User: Which surface does the binder cover on this STAS domain-containing protein from Rhodospirillales?

Target sequence: MQAAERTYPVDVPGVGHFVFRKRLIRDQIRIQAEAVRITGGPTDDPDLKDISLAMATLIVLIKEAPAGWNVEYLDPLDRDVSAELWKVFGALRVAEDRFRGGA

Starting antibody Fv: VH: QVQLVQSGAEVKKPGASVKVSCETSGYTFTDYLISWVRQAPGHGLEWMGWIIPYSGNTNYAQKLQGRVTMTTDTSTSTAYMELRSLRSDDTAVYYCARDDISRFKFDYWGQGTLVTVSS VL: DIQMTQSPSSVSASVGDRVTITCRASQGIMFFLAWFQHKPGKAPKLLIYAADRLESGVPSRFSGSGSGTDFTLTISSLQPEDFATYYCQQVYSRTLTFGQGTRLEIK

Reply: It covers a helical face between target W86 and F99, the loop after it, and a strand and loops around target P9 to P13. Binder residues are marked heavy or light, and each chain is numbered sequentially. All structures and binding outcomes here are computed predictions, not measurements. Each step is compared with the reference, the best design so far.

User: Does heavy I52R/F104I with light A50I sacrifice predicted binding strength?

Reply: Yes, severely, so the start remains the reference. There, heavy I52 rests on target F99, heavy F104 on target V10, A91 and V94, and light A50 on target P13. Disturbing this nonpolar packing may be costly, but the variant cannot be placed reliably, and no single substitution can be blamed.

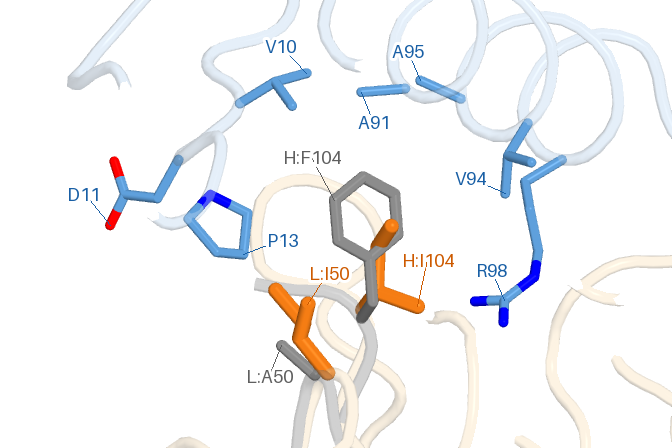
Heavy F104I and light A50I are overlaid on the reference pose, old side chains gray and new ones orange, with target residues including V10, P13 and V94 in blue. These views use one predicted model apiece and draw its polar contacts as dashes; the text goes by what most predictions agree on, which may be fewer bonds.

User: Is predicted binding preserved, improved, or reduced following heavy D99H?

Reply: Greatly reduced in the model, and the substitution is dropped. Heavy D99, in CDR-H3, forms a salt bridge with target R98. The variant has no dependable pose, but a mostly uncharged histidine probably cannot replace that pairing.

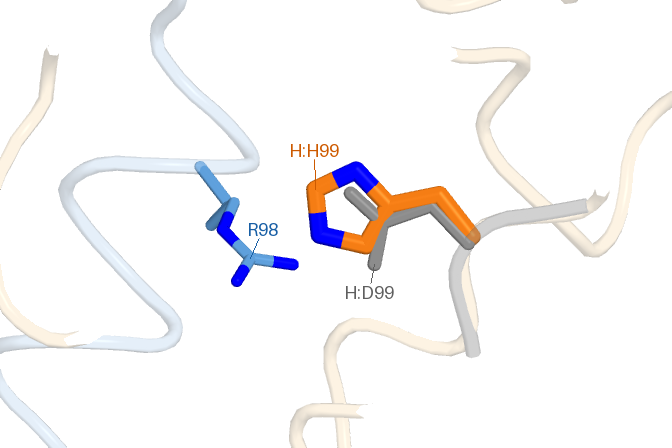
Heavy D99H is overlaid on the reference pose beside target R98.

User: State whether light F31A/R94Q/L96Y is favourable or unfavourable.

Reply: It is predicted to be strongly unfavourable, so the reference stands. Light F31 lies against target P13 and K87, light R94 hydrogen-bonds to the backbone of target D97 and G101, and light L96 meets target R98. The new geometry is too uncertain to show which change matters.

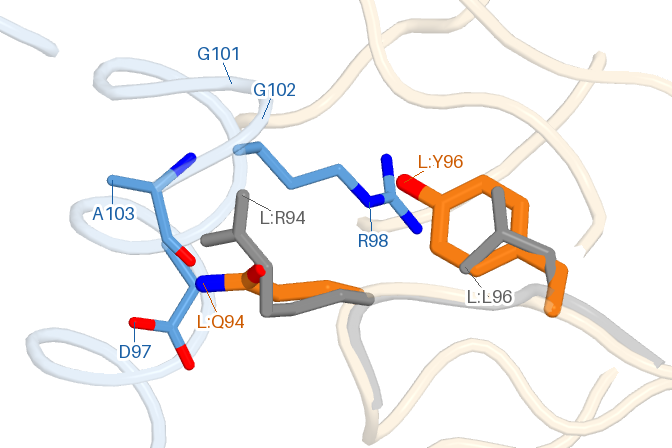
Light R94Q/L96Y is overlaid on the reference pose near target D97, R98 and G101.

User: Does heavy D99E with light S93G sacrifice predicted strength?

Reply: No, predicted strength improves, and this becomes the reference. Heavy E99 keeps the salt bridge to target R98 and now also packs against it, plausibly because glutamate is one carbon longer. Light S93 has no stable contact, whereas the glycine grazes target R98. Heavy N57 loses its hydrogen bond to the target R100 backbone. Either substitution could account for the gain.

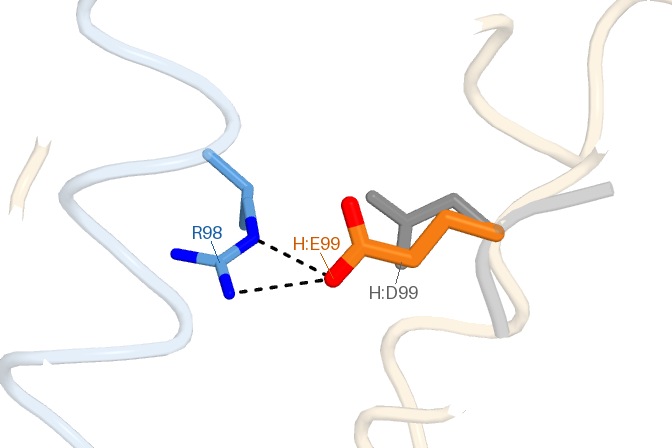
Heavy D99E is shown beside target R98.

User: Is modelled binding preserved, improved, or reduced following light F31Y?

Reply: Improved in the prediction, so the tyrosine joins the reference. Both rings lie against target P13 and K87 from CDR-L1. Elsewhere, heavy F104 takes up contact with target R98 as heavy I101 loses it. The contacts do not reveal why the added hydroxyl helps.

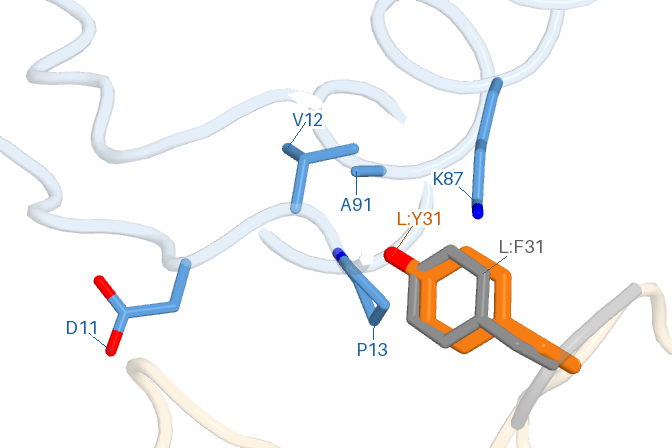
Light F31Y is shown with target P13, K87 and their neighbours.

User: Is light R94L favourable or unfavourable?

Reply: Strongly unfavourable in the model, and it is not kept. In this reference, light R94 of CDR-L3 touches target R100 despite their like charges, while leucine sits against target D97. Removing that repulsion might be expected to help, so the contacts leave the loss unexplained.

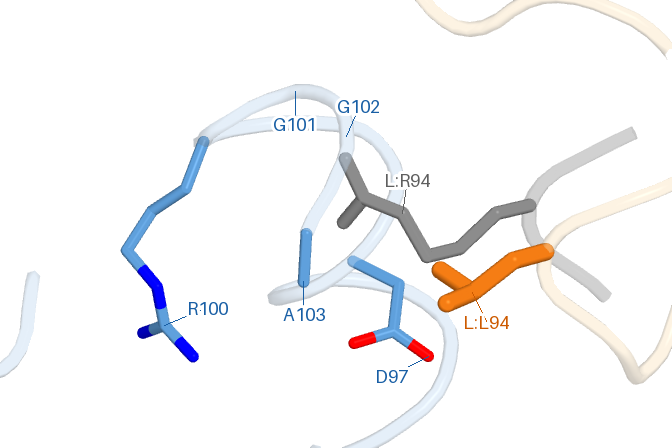
Light R94L is shown near target D97, R100 and G101.

User: Does heavy I52N/T58Y/S102T sacrifice predicted strength?

Reply: No, it is predicted to strengthen binding, and all three enter the reference. In CDR-H2, heavy N52 retains the contact with target F99 and adds a hydrogen bond to the target R98 backbone. Heavy Y58 keeps the main-chain bond to target G102.

In CDR-H3, heavy T102 keeps the main-chain bond to target D11, adds a hydrogen bond to the target P9 backbone, and nestles against target P9, V10 and D11. Heavy N57 also bonds to the target F99 backbone, and heavy I101 regains target R98. Small polar side chains seem to suit this exposed backbone, though no substitution is isolated.

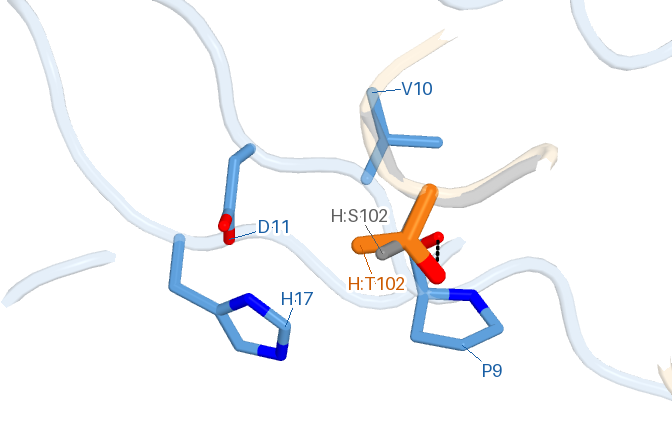
Heavy S102T is shown with target P9, V10, D11 and H17.

User: Is predicted binding preserved, improved, or reduced following heavy I101L with light R94L?

Reply: Preserved in the model, leaving the reference unchanged. Heavy L101 covers target R98 and F99 as isoleucine does. Light R94, which now hydrogen-bonds to the target G101 backbone, gives way to leucine against target D97. The earlier penalty for light R94L therefore seems to depend on its surroundings.

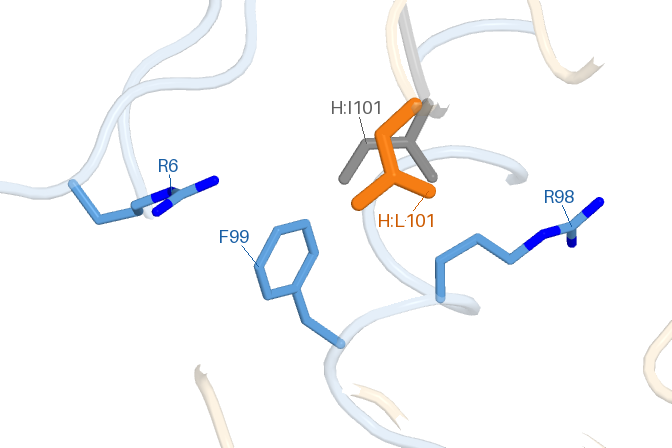
Heavy I101L is shown with target R6, R98 and F99.

User: State whether heavy F104E with light Y92D is favourable or unfavourable.

Reply: The prediction is unfavourable, so neither is kept. Heavy E104 gains a salt bridge to target R98 but loses the ring's contact with target A95. Light D92 gains one to target R93 and keeps its backbone hydrogen bond, but gives up tyrosine's packing against target R93 and V94. Heavy N52 and I101 also lose contact with target F99. The new charge pairs apparently cannot repay the lost packing.

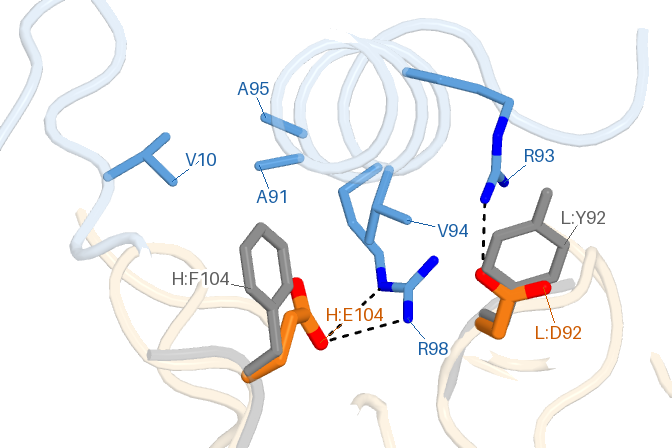
Heavy F104E and light Y92D are shown near target R93, V94, A95 and R98.

User: Does heavy I101L with light M30I/R94L sacrifice predicted strength?

Reply: No, modelled strength is preserved, and the reference stays. Light M30 touches target K87 and G90, while isoleucine reaches only target K87. Heavy L101 again covers target R98 and F99, and light L94 again trades the bond to target G101 for contact with target D97.

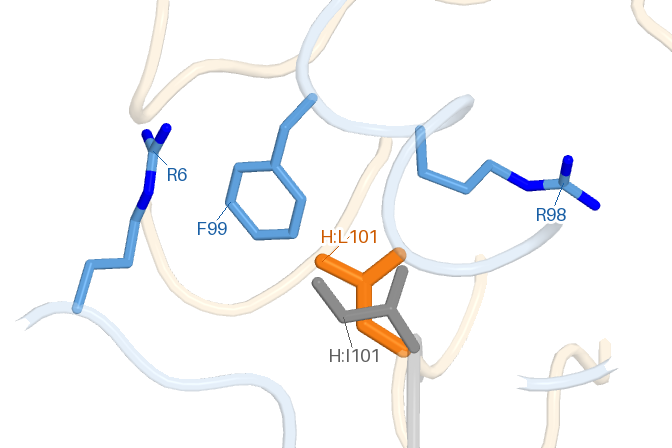
Heavy I101L is drawn beside target R6, R98 and F99.

User: Is modelled binding preserved, improved, or reduced by light M30I alone?

Reply: It is predicted to be preserved, and methionine stays. The shorter CDR-L1 side chain loses target G90, while heavy W50 gains contact with target D97 and heavy S55 bonds to the target F99 backbone. The lost contact may be minor, or offset by these gains.

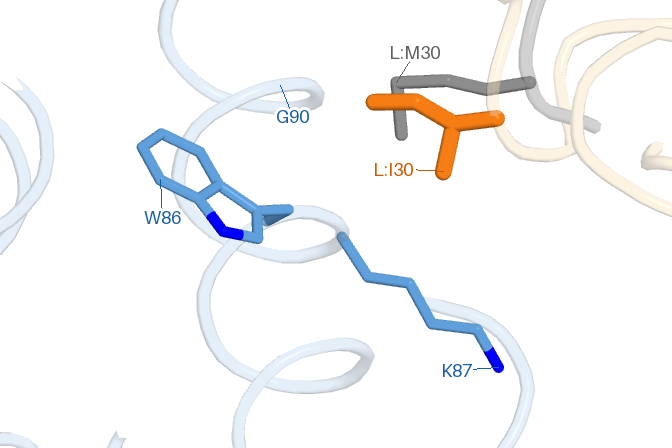
Light M30I is shown with target W86, K87 and G90.

User: Is heavy I101L alone favourable or unfavourable?

Reply: Neither; it looks neutral in the model, so the reference holds. Both isomers rest against target R98 and F99, suggesting that this CDR-H3 position accepts either branching pattern.

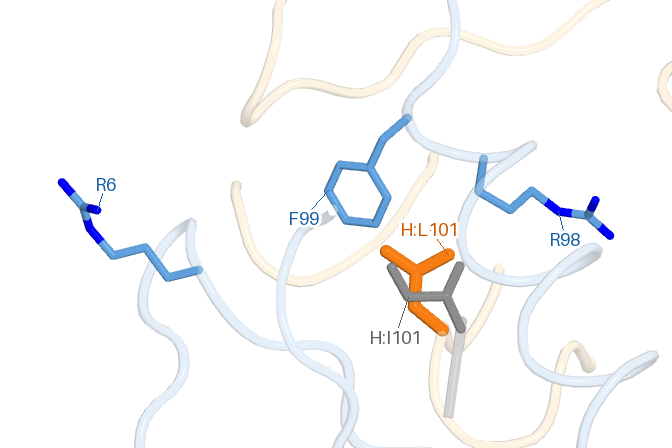
Heavy I101L appears alongside target R6, R98 and F99.

User: Does heavy R103F with light Y92R sacrifice predicted strength?

Reply: No, predicted strength is about the same, and the reference is retained. Heavy F103 still touches target D11 but loses the salt bridge. Light R92 only brushes target V94, giving up tyrosine's contacts with target R93. New interactions elsewhere, including a salt bridge from heavy D31 to target R6, may compensate.

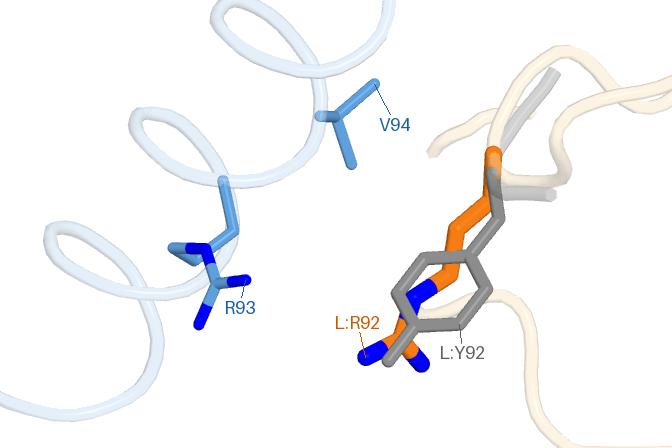
Light Y92R is shown with target R93 and V94.

User: Is predicted binding preserved, improved, or reduced following light Y31T/R94T?

Reply: Sharply reduced in the model, so both are dropped. Light Y31 spans target P13 and K87, whereas threonine scarcely reaches target P13. Light T94 loses the bond to target G101 and only skims target D97. Heavy N52 and Y54 also lose target F99. Threonine may be too short at one or both sites.

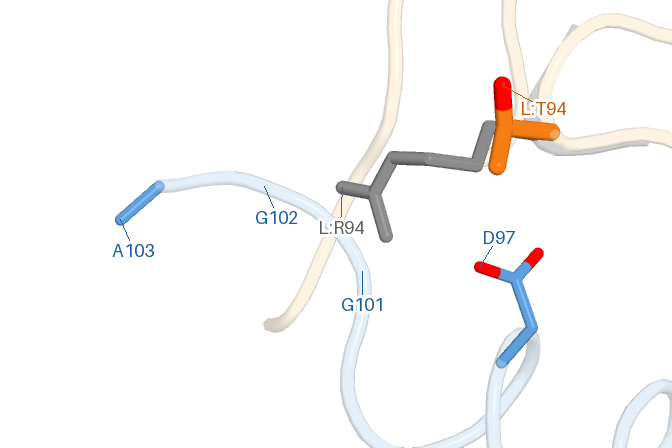
Light R94T is shown with target D97, G101, G102 and A103.

User: State whether heavy Y54G/R103L is favourable or unfavourable.

Reply: Neither; the prediction is neutral and the reference stays. Heavy Y54 leans on target R6 and F99, while glycine just grazes target R6. Heavy L103 contacts target D11 without a salt bridge. Both the ring and that charge pair appear dispensable.

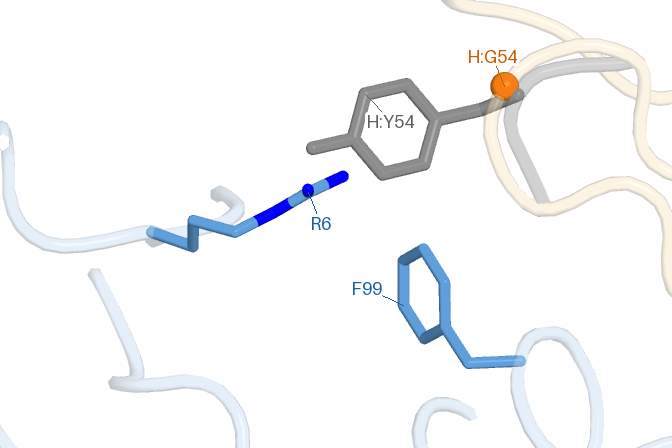
Heavy Y54G is shown with target R6 and F99.

User: Which design is best overall, and what does this target want?

Reply: The best carries heavy I52N/T58Y/D99E/S102T and light F31Y/S93G, and is predicted to bind far better than the start.

Its sequence: VH: QVQLVQSGAEVKKPGASVKVSCETSGYTFTDYLISWVRQAPGHGLEWMGWINPYSGNYNYAQKLQGRVTMTTDTSTSTAYMELRSLRSDDTAVYYCAREDITRFKFDYWGQGTLVTVSS VL: DIQMTQSPSSVSASVGDRVTITCRASQGIMYFLAWFQHKPGKAPKLLIYAADRLESGVPSRFSGSGSGTDFTLTISSLQPEDFATYYCQQVYGRTLTFGQGTRLEIK

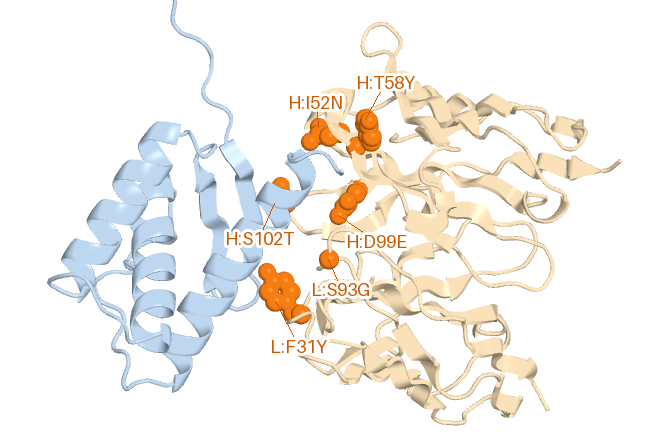
The whole final complex shows the target in pale blue and the binder in pale orange, with substituted side chains as orange spheres.

The predictions favour an acid at heavy 99 facing target R98, surrounded by heavy L33, W50 and F104 and light L96, with isoleucine or leucine at heavy 101. They favour an aromatic at light 31, tyrosine over phenylalanine, across target P13 and K87. With less certainty, because the substitutions come in groups, they favour small hydrogen-bonding side chains at heavy 52 and 102 and a ring at heavy 104.

Heavy 54, heavy 103 and light 30 look tolerant. Arginine is the safer choice at light 94, although leucine is tolerated in some backgrounds. The predictions argue against histidine at heavy 99, shrinking light 31 and 94 together, and trading the rings at heavy 104 and light 92 for acids, even when new salt bridges form.